Q: The target is a Campylobacter toxin of the type II PemK/MazF family. What chemical problem does its site pose?

A: A binder has to cover strands and a neighbouring helix rich in isoleucine, leucine and valine, while accommodating the charges and exposed backbone around them. Every structure and binding effect discussed here is inferred by computation, not observed.

Q: The target sequence is: MILSNEDKFDKWNDIKKKTDKQNIKNVSIGHIYWVGIGQNIGGEVYGKGDKFTRPVLVISKIQIKNYLNLFVGVPISSKLKKKTGFMYHKFEDSKGIQQVALLAQIRVFDTKRVISYNSKISDAKLKDIKDKISNDIISQH

The starting minibinder, with two helices, is: SIVEDVKLLLAVIRYQMRILERRIRRLAASGGSERAAGKIASLRDELRELEKYEAAAERYLREQQ

Predicted structure:
């Protein structure tokens, strides 16, 4: 079944309602999970398939009693073509697959959006990514 | 440390909000189609969620100092 853009937004809204009922999940920094990620900003990649999901690298994990159960995440793509420059960081995941971190799409997620485990990156690559985010992405005016 | 993690989270929230606000302005400027209105409503819902997270993070940092 081929969905129009409007139908994709409506389906994502239904998935968000179901996601809100999910249990809080535990995530690990430096690990990559399949995450519910609706419409992306600026025409970036939608989540894959009918679940509107994409691999997301966990950069930081924040649990604050009565306030927050969140993580900071960077979406990952295996489509490397034309992804060059400061907004992108290529790495090899723990499965030996070449990936690119979509640094400009960094966002905060509720752990309830986590669906399943995917892979992880090395501590060295995690550090490289965190440095680029701080220096080049979130510090811009 | 937890404080540094909350500061990073706050920075990312504000970054997201700037991007969402810009996209809403572009959609609003492109014409008042029903599809654009639906997209804007969805983006505003995301902004509202981020505002809640921002307020909680700011409160946490304020209470630490």
């Amino acid at each position: 079944m081929i969905l129009s853009n409007e139908d994709k937004f409506d389906k994502w809204n239904d998935i968000k309602k179901k996601t809100d009922k999910q249990n809080i999940k535990n995530v690990s920094i430096g690990h990559i999970y399949w995450v519910g990620i609706g419409q992306n900003i600026g025409g970036e990649v939608y989540g894959k398939g009918d679940k509107f999901t994409r691999p997301v690298l966990v950069i930081s994990k924040i649990q604050i009693k009565n306030y927050l159960n969140l993580f900071v995440g960077v979406p990952i793509s295996s489509k490397l073509k034309k992804k060059t420059g400061f907004m992108y960081h290529k790495f090899e995941d723990s499965k030996g697959i070449q990936q690119v971190a979509l640094l400009a799409q960094i966002r905060v997620f509720d752990t309830k959006r986590v669906i399943s485990y995917n892979s992880k990156i090395s501590d060295a690559k995690l550090k490289d990514i965190k440095d680029k985010i701080s220096n080049d992405i979130i510090s811009q005016h | 440390s937890i404080v540094e993690d909350v500061k990073l989270l706050l920075a990312v929230i504000r970054y997201q909000m700037r991007i969402l606000e810009r996209r809403i302005r572009r959609l609003a400027a492109s014409g008042g189609s029903e599809r654009a209105a639906g997209k804007i409503a969805s983006l505003r819902d995301e902004l509202r969620e981020l505002e809640k997270y921002e307020a909680a993070a700011e409160r946490y940092l304020r209470e630490q100092q």

What does A11→R in the binder's first helix do to predicted binding?

A: Positive. Alanine only grazes target I138, whereas arginine rests against it, probably using its long hydrocarbon stem. Other contacts shift too, including a new salt bridge from binder E49 to target R113, so the cause may not be purely local. This variant becomes the current lead.

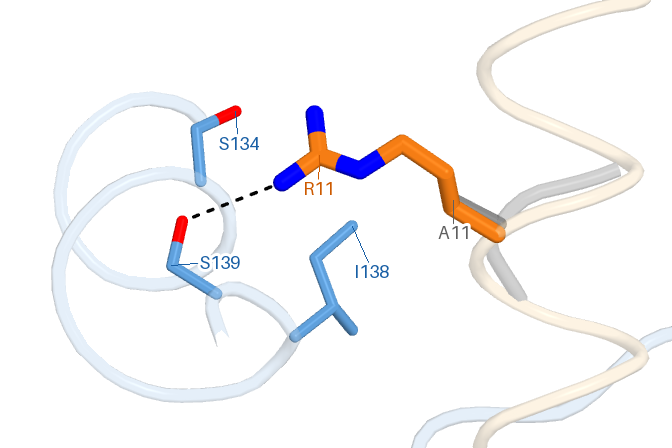
A11→R near target S134, I138 and S139, with the old side chain gray, the new one orange and target residues blue. These views use one predicted model apiece and draw its polar contacts as dashes; the discussion ignores those that don't recur across predictions.

Q: Is E46→Q, in the second helix, likely to gain or lose affinity?

A: Likely neither. Position 46 loses its hydrogen bond to target N40, and binder E49 loses its new salt bridge, suggesting that neither matters much. The current lead stays.

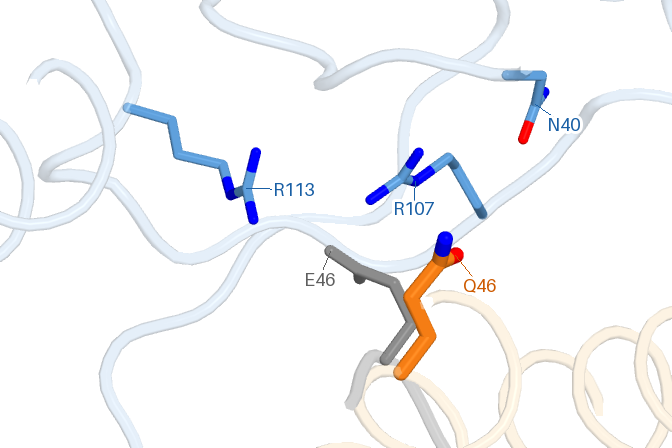
E46→Q with target N40, R107 and R113.

Q: True or false: Q16→N in the first helix would boost affinity.

A: False; predicted affinity stays level. The shorter amide still lies against target R107 and hydrogen-bonds to the backbone of V108. It adds a bond to the target's I106 backbone without evident benefit, so glutamine remains.

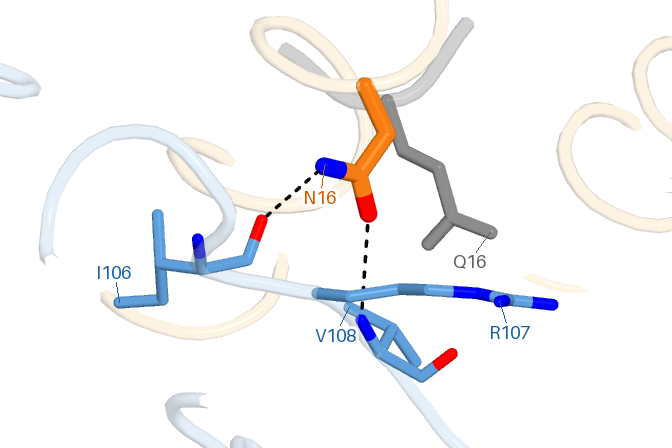
Q16→N with target I106, R107 and V108.

Q: What's the effect of G38→Y in the second helix?

A: Neutral, by prediction. Glycine has no steady partner, and even tyrosine's large ring only brushes target D10. The swap is dropped.

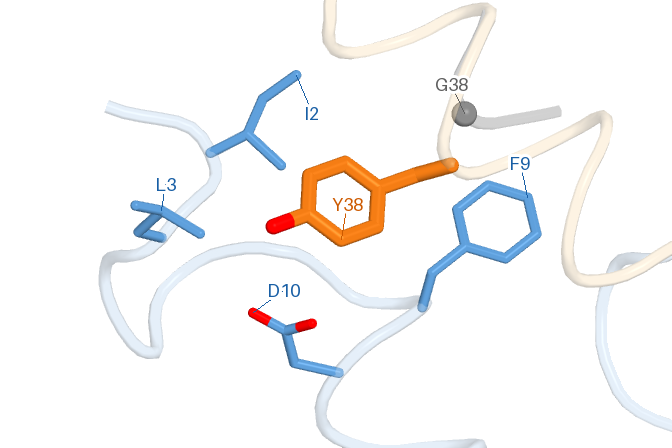
G38→Y with target I2, L3, F9 and D10.

Q: Would L43→S, further along that helix, gain or lose affinity?

A: Affinity is expected to hold. Leucine hardly reaches target N40, so little is lost when the small, polar serine makes no lasting contact. The current lead is unchanged.

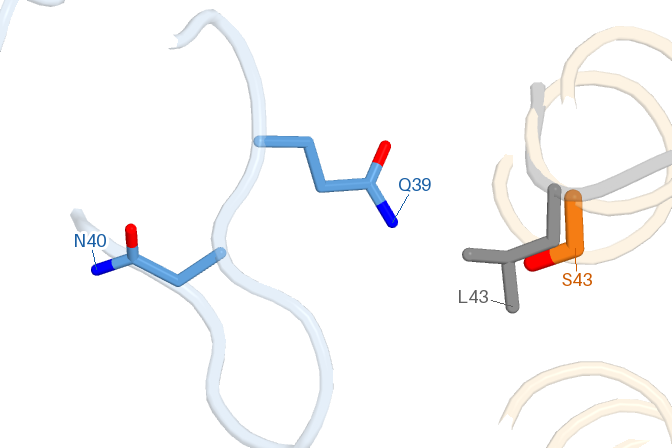
L43→S with target Q39 and N40.

Q: True or false: D5→S, early in the first helix, strengthens binding.

A: False; modelled binding is about the same. Aspartate skims target S60 and I62, while serine settles against I62. Among other shifts, binder I2 leaves target I64 and binder L9 leaves target L68, at no net cost. Aspartate stays.

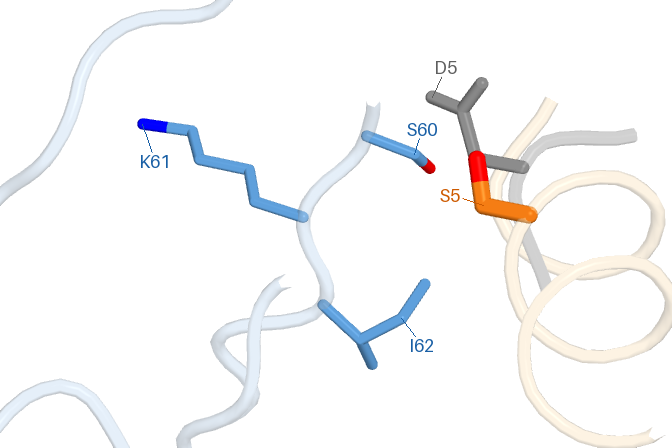
D5→S with target S60, K61 and I62.

Q: How does E63→N, near the end of the second helix, affect binding?

A: Negatively, in the prediction. Glutamate both lies against target Y67 and hydrogen-bonds to it, whereas asparagine has no steady contact, plausibly because it is too short. Contacts also rearrange elsewhere, and binder A56 picks up target Y67 without making up the loss. E63 is retained.

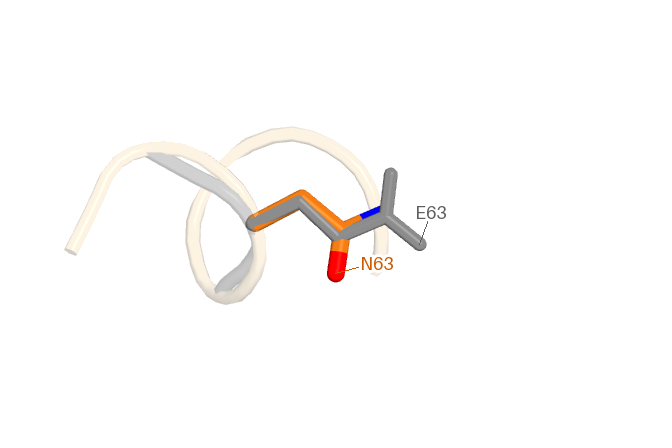
E63→N, with the old binder laid onto the new pose and no target residue near enough to draw.

Q: How would you assess L9→M in the first helix: gain or loss?

A: A predicted loss of affinity. Leucine sits among target I62, L68, L70 and V108. Methionine gives up L68 and reaches target F71 and V72, while binder E63 loses its hold on target Y67. The longer chain may change how the helices seat themselves. Leucine stays.

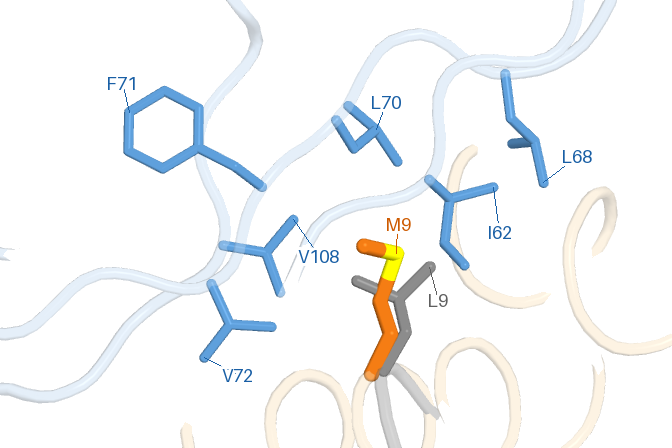
L9→M with target I62, L68, L70, F71, V72 and V108.

Q: True or false: L9→F would raise affinity.

A: False; computed affinity falls sharply, and the swap is rejected. The ring also loses target L68, while adding S60, K61, F71 and V72. Touching more residues need not mean fitting better: both replacements suggest that this spot suits leucine's compact, branched shape, with a rigid ring hardest to accommodate.

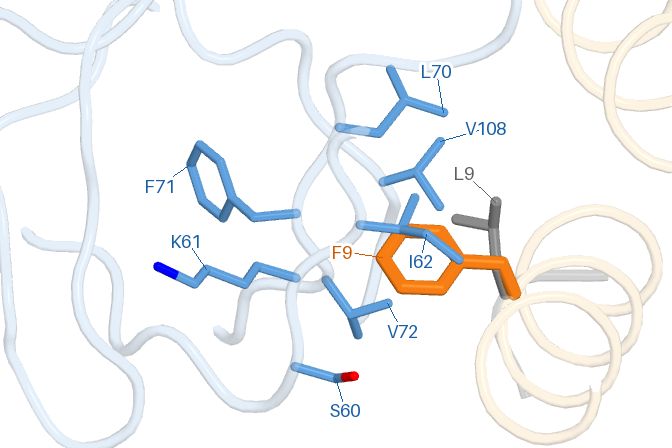
L9→F with target S60, K61, I62, L70, F71, V72 and V108.

Q: What's the effect of L8→F, one position earlier?

A: Positive, as modelled. Leucine barely reaches target S60 and I138, but phenylalanine nestles against both, plus I59 and V72. The ring seems to fill a mostly hydrophobic space that leucine leaves open. This variant, carrying F8 and R11, becomes the current lead.

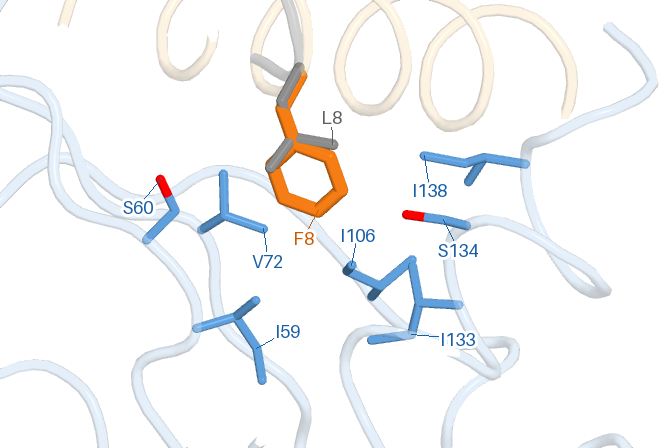
L8→F with target I59, S60, V72, I106, I133, S134 and I138.

Q: Is D5→R likely to gain or lose affinity against that lead?

A: Likely neither. Arginine trades glancing contacts with target S60, K61 and I62 for a hydrogen bond to the K61 backbone, and binder E46 forms a salt bridge with target R107. Competition from water may offset these polar gains. The swap is not kept.

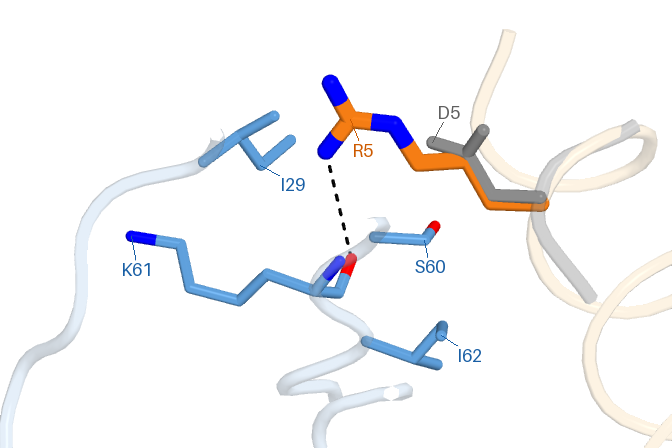
D5→R with target I29, S60, K61 and I62.

Q: True or false: A56→M in the second helix tightens binding.

A: False; predicted binding stays level. Alanine touches target L68, and methionine adds packing and a backbone hydrogen bond with target Y67. However, binder R59 and Y60 stop packing against that tyrosine, and binder Y53 leaves target V108. Gains and losses appear to cancel, so alanine stays.

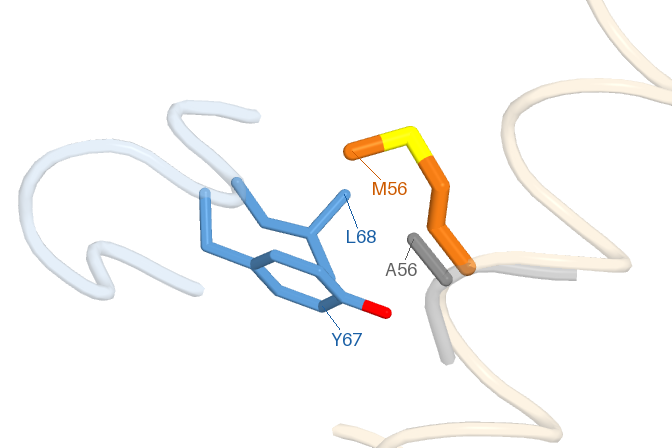
A56→M with target Y67 and L68.

Q: And the effect of Y60→W, a helical turn further on?

A: Computed to be neutral. Either ring lies against target I64 and Y67, so the larger one finds no new partner, while binder I2 slips off target I64. Tyrosine remains.

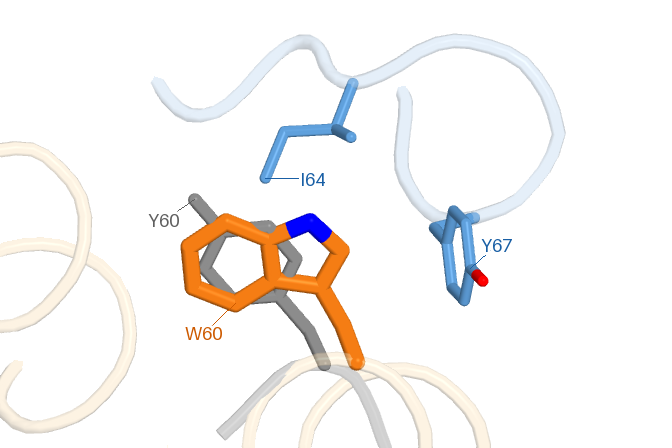
Y60→W with target I64 and Y67.

Q: Does R23→D in the first helix gain or lose affinity?

A: Predicted affinity holds. Both residues merely graze target I41, which may explain why reversing the charge matters so little. The current lead stands.

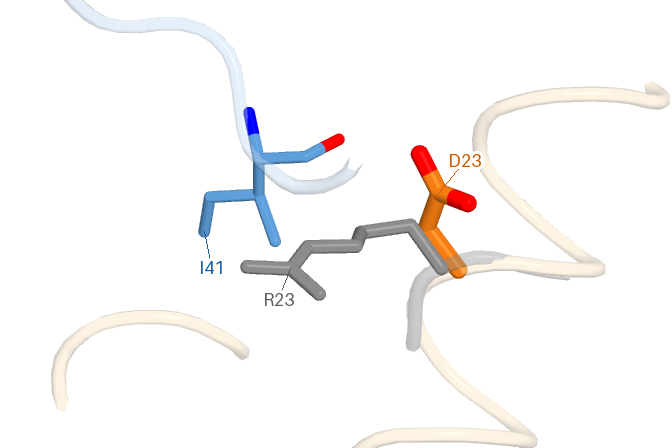
R23→D with target I41.

Q: True or false: Q16→N boosts affinity now that the binder carries F8.

A: False; expected affinity is again level. Asparagine keeps glutamine's contacts and adds the bond to target I106's backbone. Salt bridges appear from binder E46 to target R107 and R113, and from binder E49 to target K16, but binder F8 loses target I138. Glutamine stays.

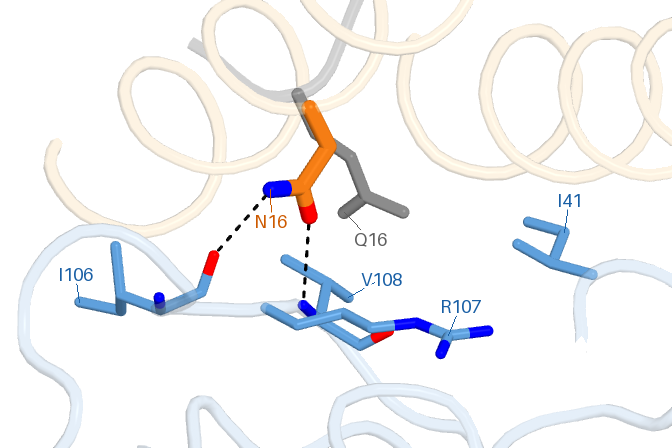
Q16→N with target I41, I106, R107 and V108.

Q: What does E34→R in the second helix do?

A: Neutral is the prediction. Glutamate has no stable contact, while arginine leans on target E6 and forms a salt bridge. Such a peripheral pair may barely repay the cost of shedding water and fixing a flexible chain. It is not carried forward.

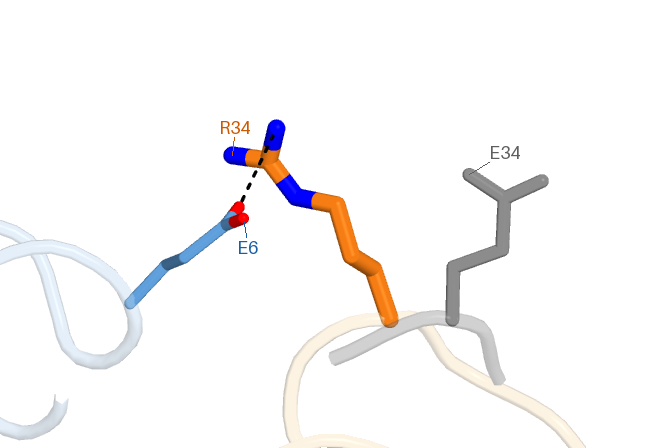
E34→R with target E6.

Q: Which design comes out best overall?

A: The L8→F/A11→R variant, predicted to bind far better than the start, with a confidently modelled interface. Its sequence is: SIVEDVKFLLRVIRYQMRILERRIRRLAASGGSERAAGKIASLRDELRELEKYEAAAERYLREQQ

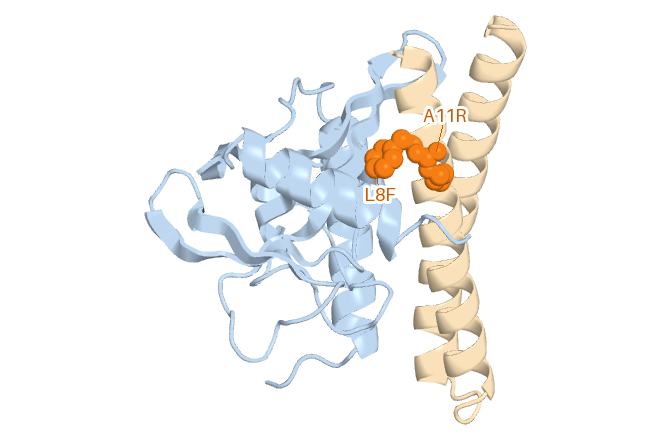
The final complex, with the target pale blue, the binder pale orange and the L8→F/A11→R side chains as orange spheres.

Q: So what does this target want from a binder?

A: The predictions favor hydrophobic side chains sized to their positions on the first helix: an aromatic ring at 8, leucine at 9, and arginine's long reach at 11 toward target I138. Binder V12 and Y15 extend that surface around target I106, though neither is varied. At 16, either amide serves to bond with the target's backbone.

On the second helix, they favor glutamate at 63 for target Y67, and accept tyrosine or tryptophan at 60. Binder Y53, also unvaried, covers target L70 and V108. They argue against methionine or phenylalanine at 9 and asparagine at 63, and offer little reward for extra hydrogen bonds or salt bridges around the rim.